# Fitting a nanobody to the ribonuclease P protein

How does a binder cover a patch of aromatic and aliphatic side chains while also accommodating the charges and exposed backbone around it? That is the problem posed by this site on the ribonuclease P protein component from Flavobacteriales.

Target sequence: MQNFKYPKEEKLKKTNEIALLFEKGKWRTCENLRIILLKDKPSLPIESSKFGVSVSKRYFKKAVHRNRVKRLLRECYRLHKDLYKESFGEKTLAMLFWVSPEMPQKFQDVEVQFIRLCQSQKK

Starting nanobody: QVQLQESGGGLVQPGGSLRLSCAASGFTEKELNAYWVRQAPEKGLEWVSTIVSAVDITYYADSVKGRFTVSRDNAKNTLYLQMNSLKPEDAAQYYCAKKAADPSGRERDYRGQGTQVTVSS

A model of the two together, with the target as the first chain:
């Protein structure tokens, strides 16, 4: 059964989880997307999966533009959560970044990159 | 030889300010993110702030948010931590740390020797 939700408990917001992610996580890159990701493991257990998105003021000065890109990133996660879990694991902390000044014209411009990012990990 | 060297620590009164510097030298690797951690006596390391190098996005611990600002000077290859409205609980050894990748994609973590911040009346 596919789950297309992005509920509050899956949102990465706790500062200790963010700190852990940037200290212990590993980076992956695909085109305009960068993700830092920390997988559950016995030496560093993760309580539950958390996913967050971020867009820099460096690329988009207006909040409305940053929020639009953030919504597109969240939609990728919502619609492709099964692929995401298949690619990165069932329990992870992650933060996804859009690293380009180019505003996506449509959702599919971001979606294709997100799918490629996920598929590059399945090997 | 890769080195991270912190400076700018010292003794300050509550409410005062300090600016810590972290000079990086000998790096041939690509910086991914940098961060500040601190350690008070008889305590573990506490994360303070992170900057994501490619996008200059910053994150702060709740205890320092609004008072501390992390920044970079790329020309000097130096990371800064501006600490305002200092409190006694901010007293600690402050360490600069960096995550970087070599050309093969292997990620490595570096941490400096630290600089002491003391806050007392």

None of these binders has been made or assayed; all structures and binding effects are computed. Numbering runs sequentially along each chain, with no antibody scheme. Every mutation is made in the current lead, initially the starting nanobody, and judged against it.

## Thr50→Phe

The binder's Thr50, in CDR2, rests against target Phe22. What happens when it becomes an aromatic phenylalanine?

Result: Predicted affinity is much lower, and no reliable pose emerges. There is probably too little room for another ring.

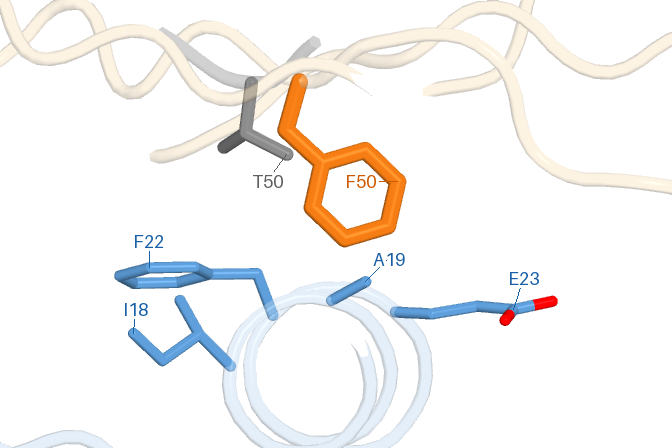
Thr50→Phe, with the old side chain gray, the new one orange, and target Ile18, Ala19, Phe22 and Glu23 blue. These views use one predicted model apiece and draw its polar contacts as dashes; the discussion ignores those that don't recur across predictions.

## Glu107→Tyr

In CDR3, Glu107 lies against target Lys26 and Trp27 and hydrogen-bonds to the latter's backbone. How does tyrosine fare here?

Result: The modelled interaction gets far weaker, with no dependable placement. A rigid ring may be unable to preserve the backbone bond.

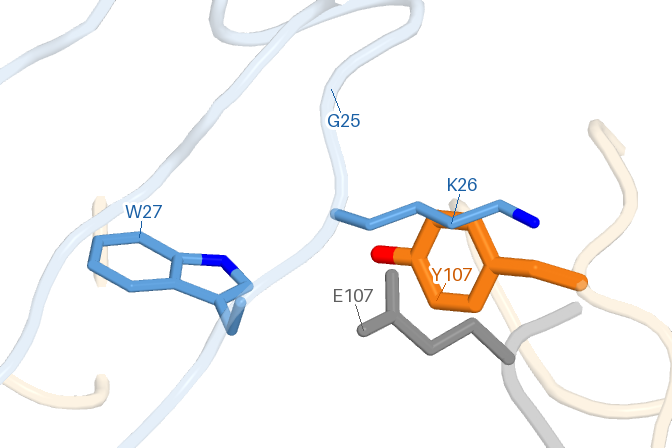
Glu107→Tyr beside target Gly25, Lys26 and Trp27.

## Tyr59→Ala

The binder's Tyr59, in CDR2, covers target Ile18, Phe22 and Met95 and hydrogen-bonds to target Ser54. What if it shrinks to alanine?

Result: This variant is much less likely to bind, by the model, and its pose is uncertain. A methyl group presumably leaves that hydrophobic patch uncovered.

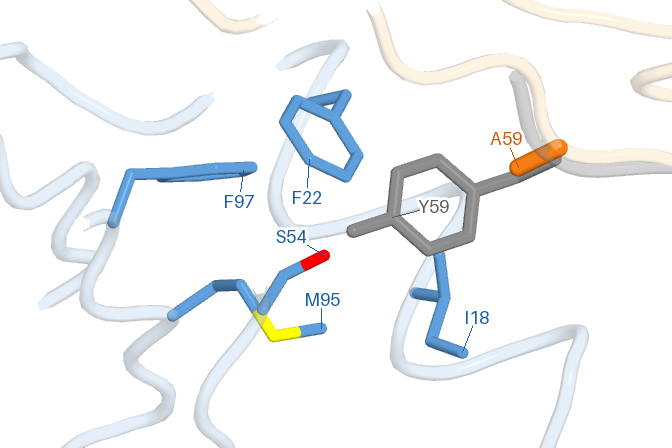
Tyr59→Ala laid onto the earlier design's pose, with target Ile18, Phe22, Ser54 and Met95.

## Asp56→His

Asp56 in CDR2 forms a salt bridge with target Arg58. Can histidine take its place?

Result: The mutation is predicted to impair binding severely, leaving no trustworthy pose. Histidine is mostly neutral, so lost charge pairing is the likely cause.

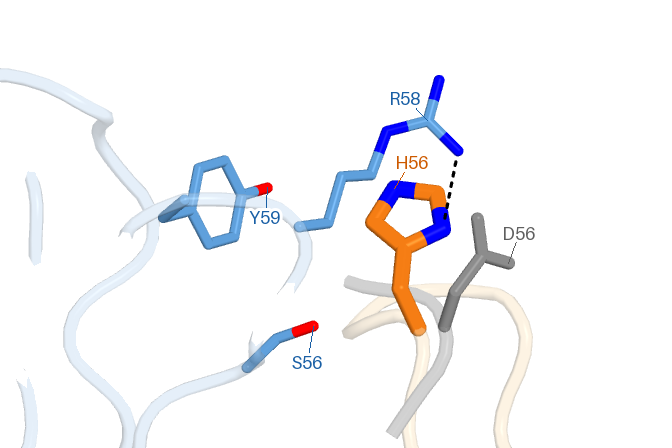
Asp56→His near target Ser56, Arg58 and Tyr59.

## Lys99→Ile

From CDR3, Lys99 hydrogen-bonds to the backbone of target Glu23 and Gly25. What does isoleucine do here?

Result: Predicted affinity is far lower, and the binder cannot be placed reliably. Isoleucine's side chain donates no hydrogen bonds, which probably leaves those carbonyls without a partner.

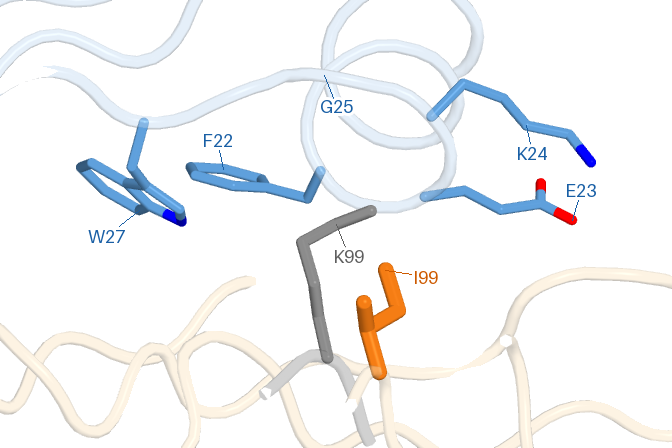
Lys99→Ile with target Glu23, Lys24 and Gly25.

## Glu107→Gln

The binder's Glu107 meets target Lys26 and Trp27, bonding to the latter's backbone. What follows if its carboxylate becomes an amide?

Result: The modelled interaction gets stronger, and this variant becomes the current lead. Gln107 makes the same contacts, so they do not explain the gain. A neutral amide may cost less to withdraw from water.

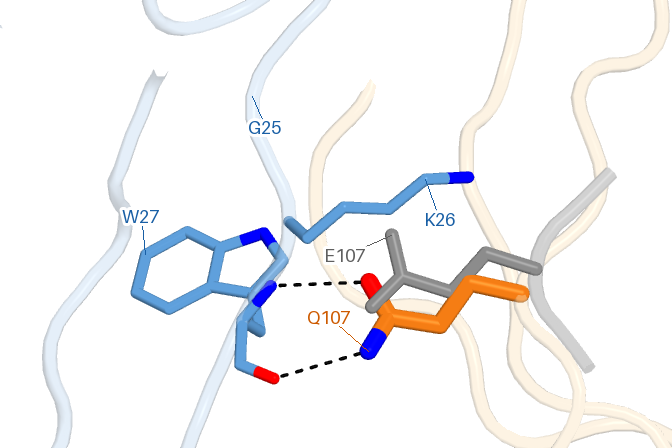
Glu107→Gln alongside target Gly25, Lys26 and Trp27.

## Asn33→Phe

Asn33 in CDR1 hydrogen-bonds to target Trp27 and to the backbone of target Phe22. Does phenylalanine suit these aromatic neighbours?

Result: By the model, binding is far less likely, and no clear pose is found. The ring cannot make asparagine's hydrogen bonds and may also crowd the site.

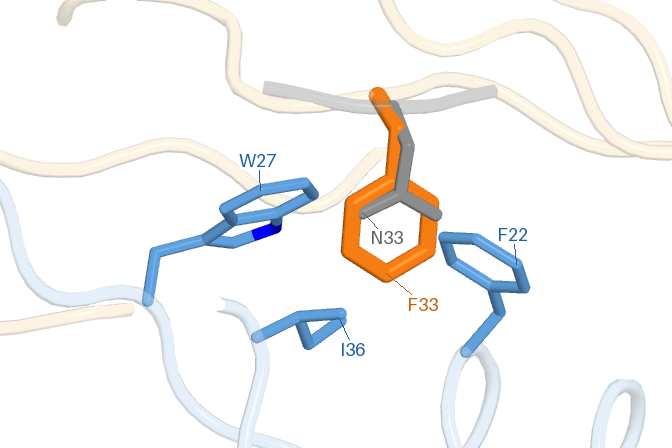
Asn33→Phe among target Phe22, Trp27 and Ile36.

## Tyr35→Val

Tyr35 in CDR1 leans on Glu23 in the target's helix. How does the smaller valine compare?

Result: Predicted affinity drops sharply, and the geometry of the complex is uncertain. Valine is probably too short to reach the helix.

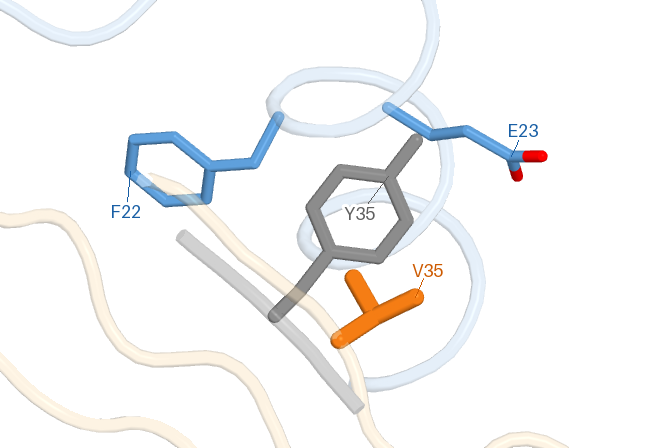
Tyr35→Val next to target Phe22 and Glu23.

## Asn33→Thr

The binder's Asn33 links target Trp27 and the backbone of target Phe22. Can threonine, also small and polar, do that job?

Result: The modelled interaction gets much weaker. Thr33 keeps only the bond to target Trp27, while binder Tyr35 and Lys99 both lose their contacts with target Glu23. The shorter, branched side chain seems to disturb the neighbouring fit.

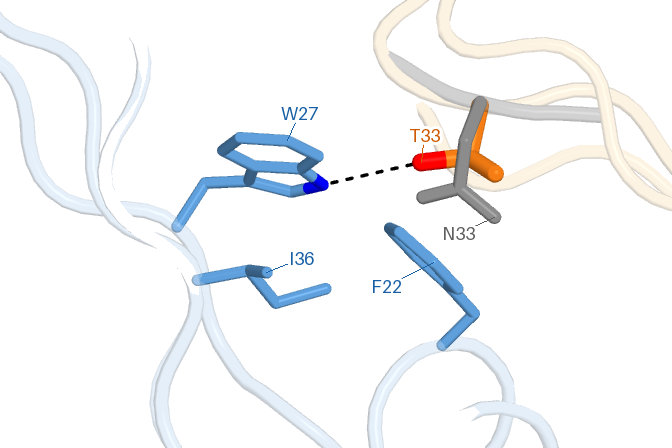
Asn33→Thr with target Phe22, Trp27 and Ile36.

## Asn33→Val

What if binder Asn33, with its hydrogen bonds to target Phe22 and Trp27, gives way to a compact, nonpolar valine?

Result: Valine is predicted to impair binding greatly. It only grazes those residues, and binder Tyr35 and Lys99 again let go of target Glu23. Together, the variants here suggest that asparagine's shape and polarity both matter.

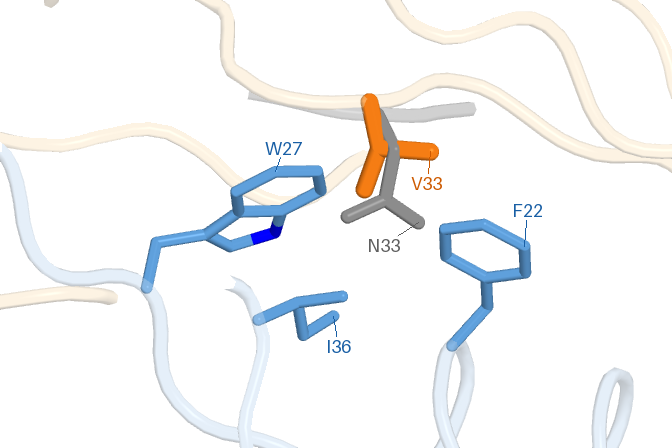
Asn33→Val near target Phe22, Trp27 and Ile36.

## Tyr59→Ala with Gln107 present

The binder's Tyr59 contacts target Ile18, Phe22, Ser54 and Met95. How does alanine fare now that the current lead carries Gln107?

Result: Predicted affinity is again far lower, without a credible pose. The need for a large side chain here apparently persists.

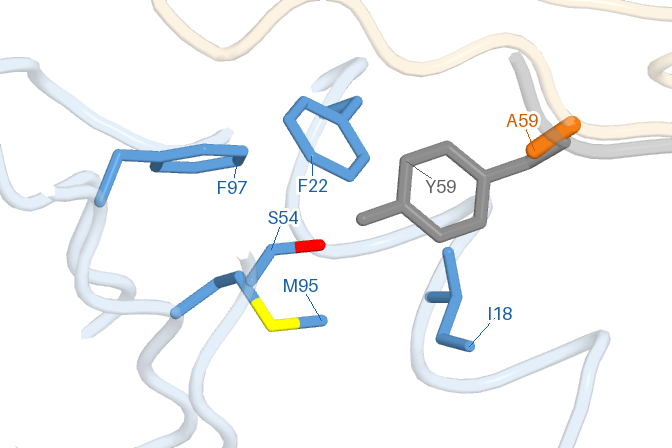
Tyr59→Ala superimposed on the earlier design's pose, with target Ile18, Phe22, Ser54 and Met95.

## Lys30→Tyr

Lys30 in CDR1 sits near target Arg34, and both are positive. What is the effect of an uncharged tyrosine?

Result: Predicted affinity is essentially unchanged, so the current lead keeps Lys30. Tyr30 makes no lasting target contact, and the repulsion it removes is perhaps already screened by water.

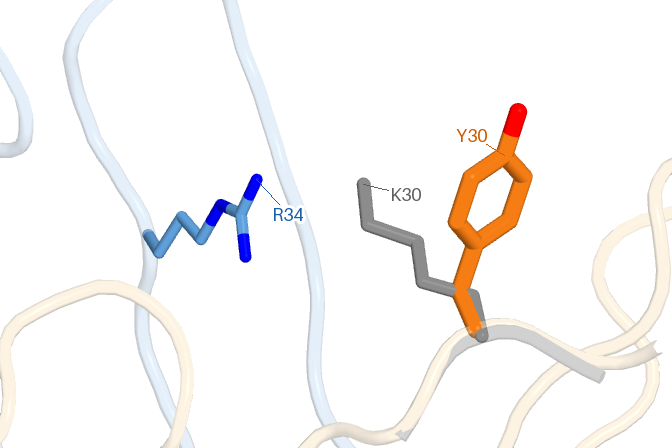
Lys30→Tyr and target Arg34.

## Gln107→Trp

The binder's Gln107 lies along target Lys26 and Trp27, bonding to the latter's backbone. What does tryptophan's broad ring bring?

Result: The model finds this variant much less likely to bind and gives it no settled position. As with tyrosine, an aromatic group seems a poor substitute for a slender polar chain.

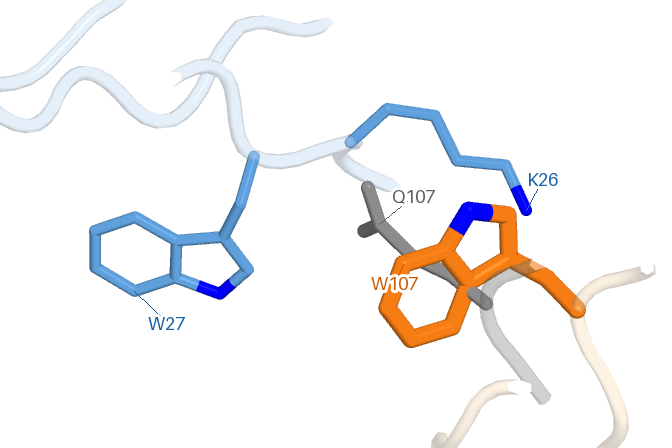
Gln107→Trp laid onto the earlier design's pose, with target Lys26 and Trp27.

## Ala54→Glu

Ala54 in CDR2 uses its backbone to hydrogen-bond with target Arg58 and Tyr59. What happens with a longer, acidic side chain?

Result: Predicted affinity is higher, and Glu54 joins Gln107 in the current lead. It keeps the backbone bond to target Arg58, though not to Tyr59, forms a salt bridge with target Arg34 and rests on target Val99. The charge pair and added packing plausibly supply the gain.

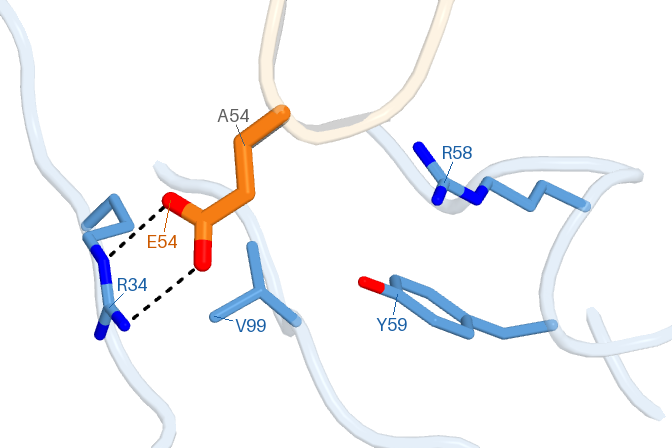
Ala54→Glu among target Arg34, Arg58, Tyr59 and Val99.

## Tyr59→Phe

The ring of binder Tyr59 covers target Ile18, Phe22 and Met95, while its hydroxyl bonds to target Ser54. What if only the hydroxyl goes?

Result: The mutation is predicted to improve binding and is carried into the current lead. Phe59 retains the packing without the hydrogen bond. Set beside the alanine variants, this suggests that the ring does the work, while the hydroxyl may not repay the cost of burying it.

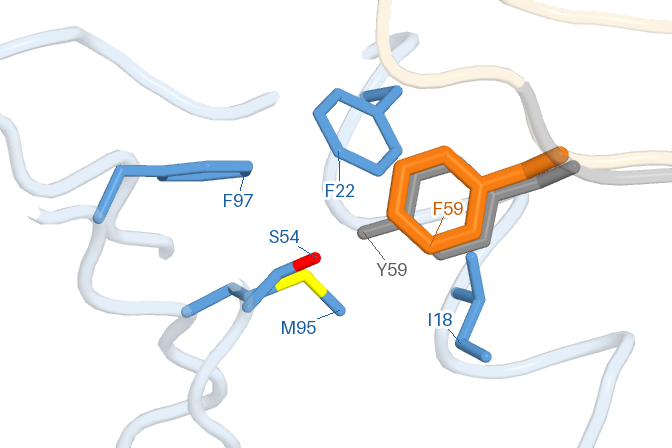
Tyr59→Phe with target Ile18, Phe22, Ser54 and Met95.

## Val52→Trp

Val52 in CDR2 nestles among target Phe22, Trp27 and Phe97. How does this aromatic cluster receive tryptophan?

Result: The modelled interaction gets far weaker. Trp52 touches target Trp27, Arg34, Phe97 and Val99 but leaves Phe22, against which binder Asn33 now packs. Binder Glu54 loses its contacts with target Arg34 and Val99, and binder Ile57 parts from target Ser54. The large ring appears to displace its neighbours.

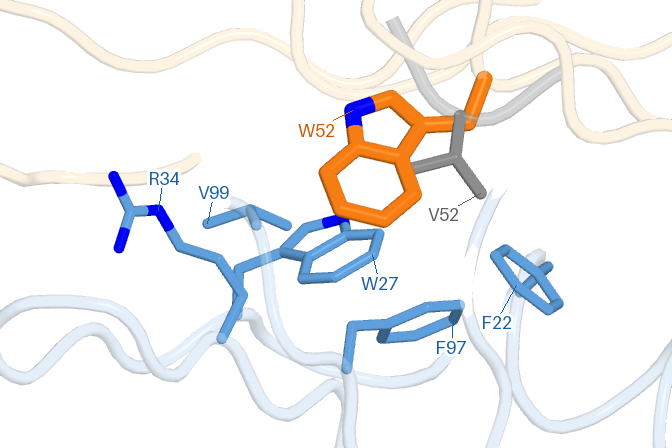
Val52→Trp amid target Phe22, Trp27, Arg34, Phe97 and Val99.

## Glu54→Ile

The binder's Glu54 pairs with target Arg34 and touches target Val99. Can a hydrophobic isoleucine serve here?

Result: Predicted affinity is lower, so Glu54 stays. Ile54 lies against target Arg34 but has neither the salt bridge nor the contact with target Val99, suggesting that glutamate's charge and reach are useful.

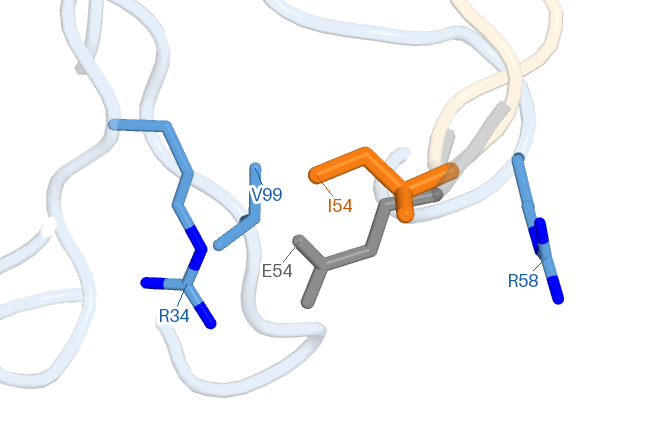
Glu54→Ile beside target Arg34, Arg58 and Val99.

## What this target wants

The best design overall combines Ala54→Glu, Tyr59→Phe and Glu107→Gln. Its predicted affinity is much higher than the starting nanobody's, and its interface is modelled with confidence.

Final sequence: QVQLQESGGGLVQPGGSLRLSCAASGFTEKELNAYWVRQAPEKGLEWVSTIVSEVDITFYADSVKGRFTVSRDNAKNTLYLQMNSLKPEDAAQYYCAKKAADPSGRQRDYRGQGTQVTVSS

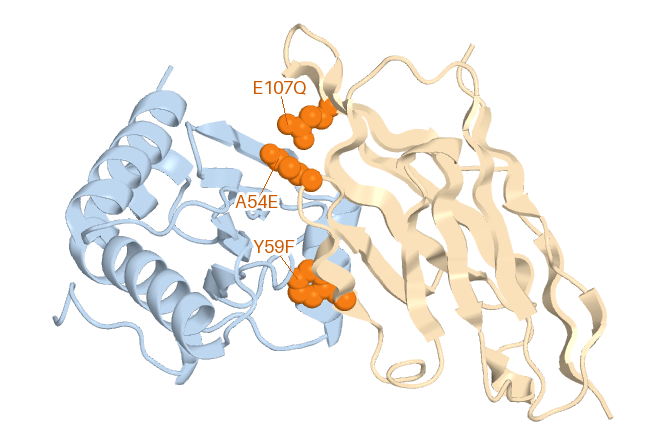
The final complex, with the target pale blue, the binder pale orange, and the mutated side chains Glu54, Phe59 and Gln107 as orange spheres.

At the hydrophobic centre, the predictions favor side chains sized to fit. That means a plain aromatic ring at binder position 59, over target Ile18, Phe22 and Met95, and compact residues at 50 and 52 against target Phe22. Binder Tyr35 adds packing on the helix.

Around that centre, they favor acids at binder positions 54 and 56, paired with target Arg34 and Arg58. They also favor Asn33, Lys99 and Gln107 in the binder, which in the final model hydrogen-bond to the target's Trp27 side chain, Gly25 backbone and Trp27 backbone, respectively.

The predictions argue against aromatic bulk at binder positions 33, 50, 52 and 107, branched replacements at 33 and 99, removing the rings at 35 and 59, and giving up either salt bridge.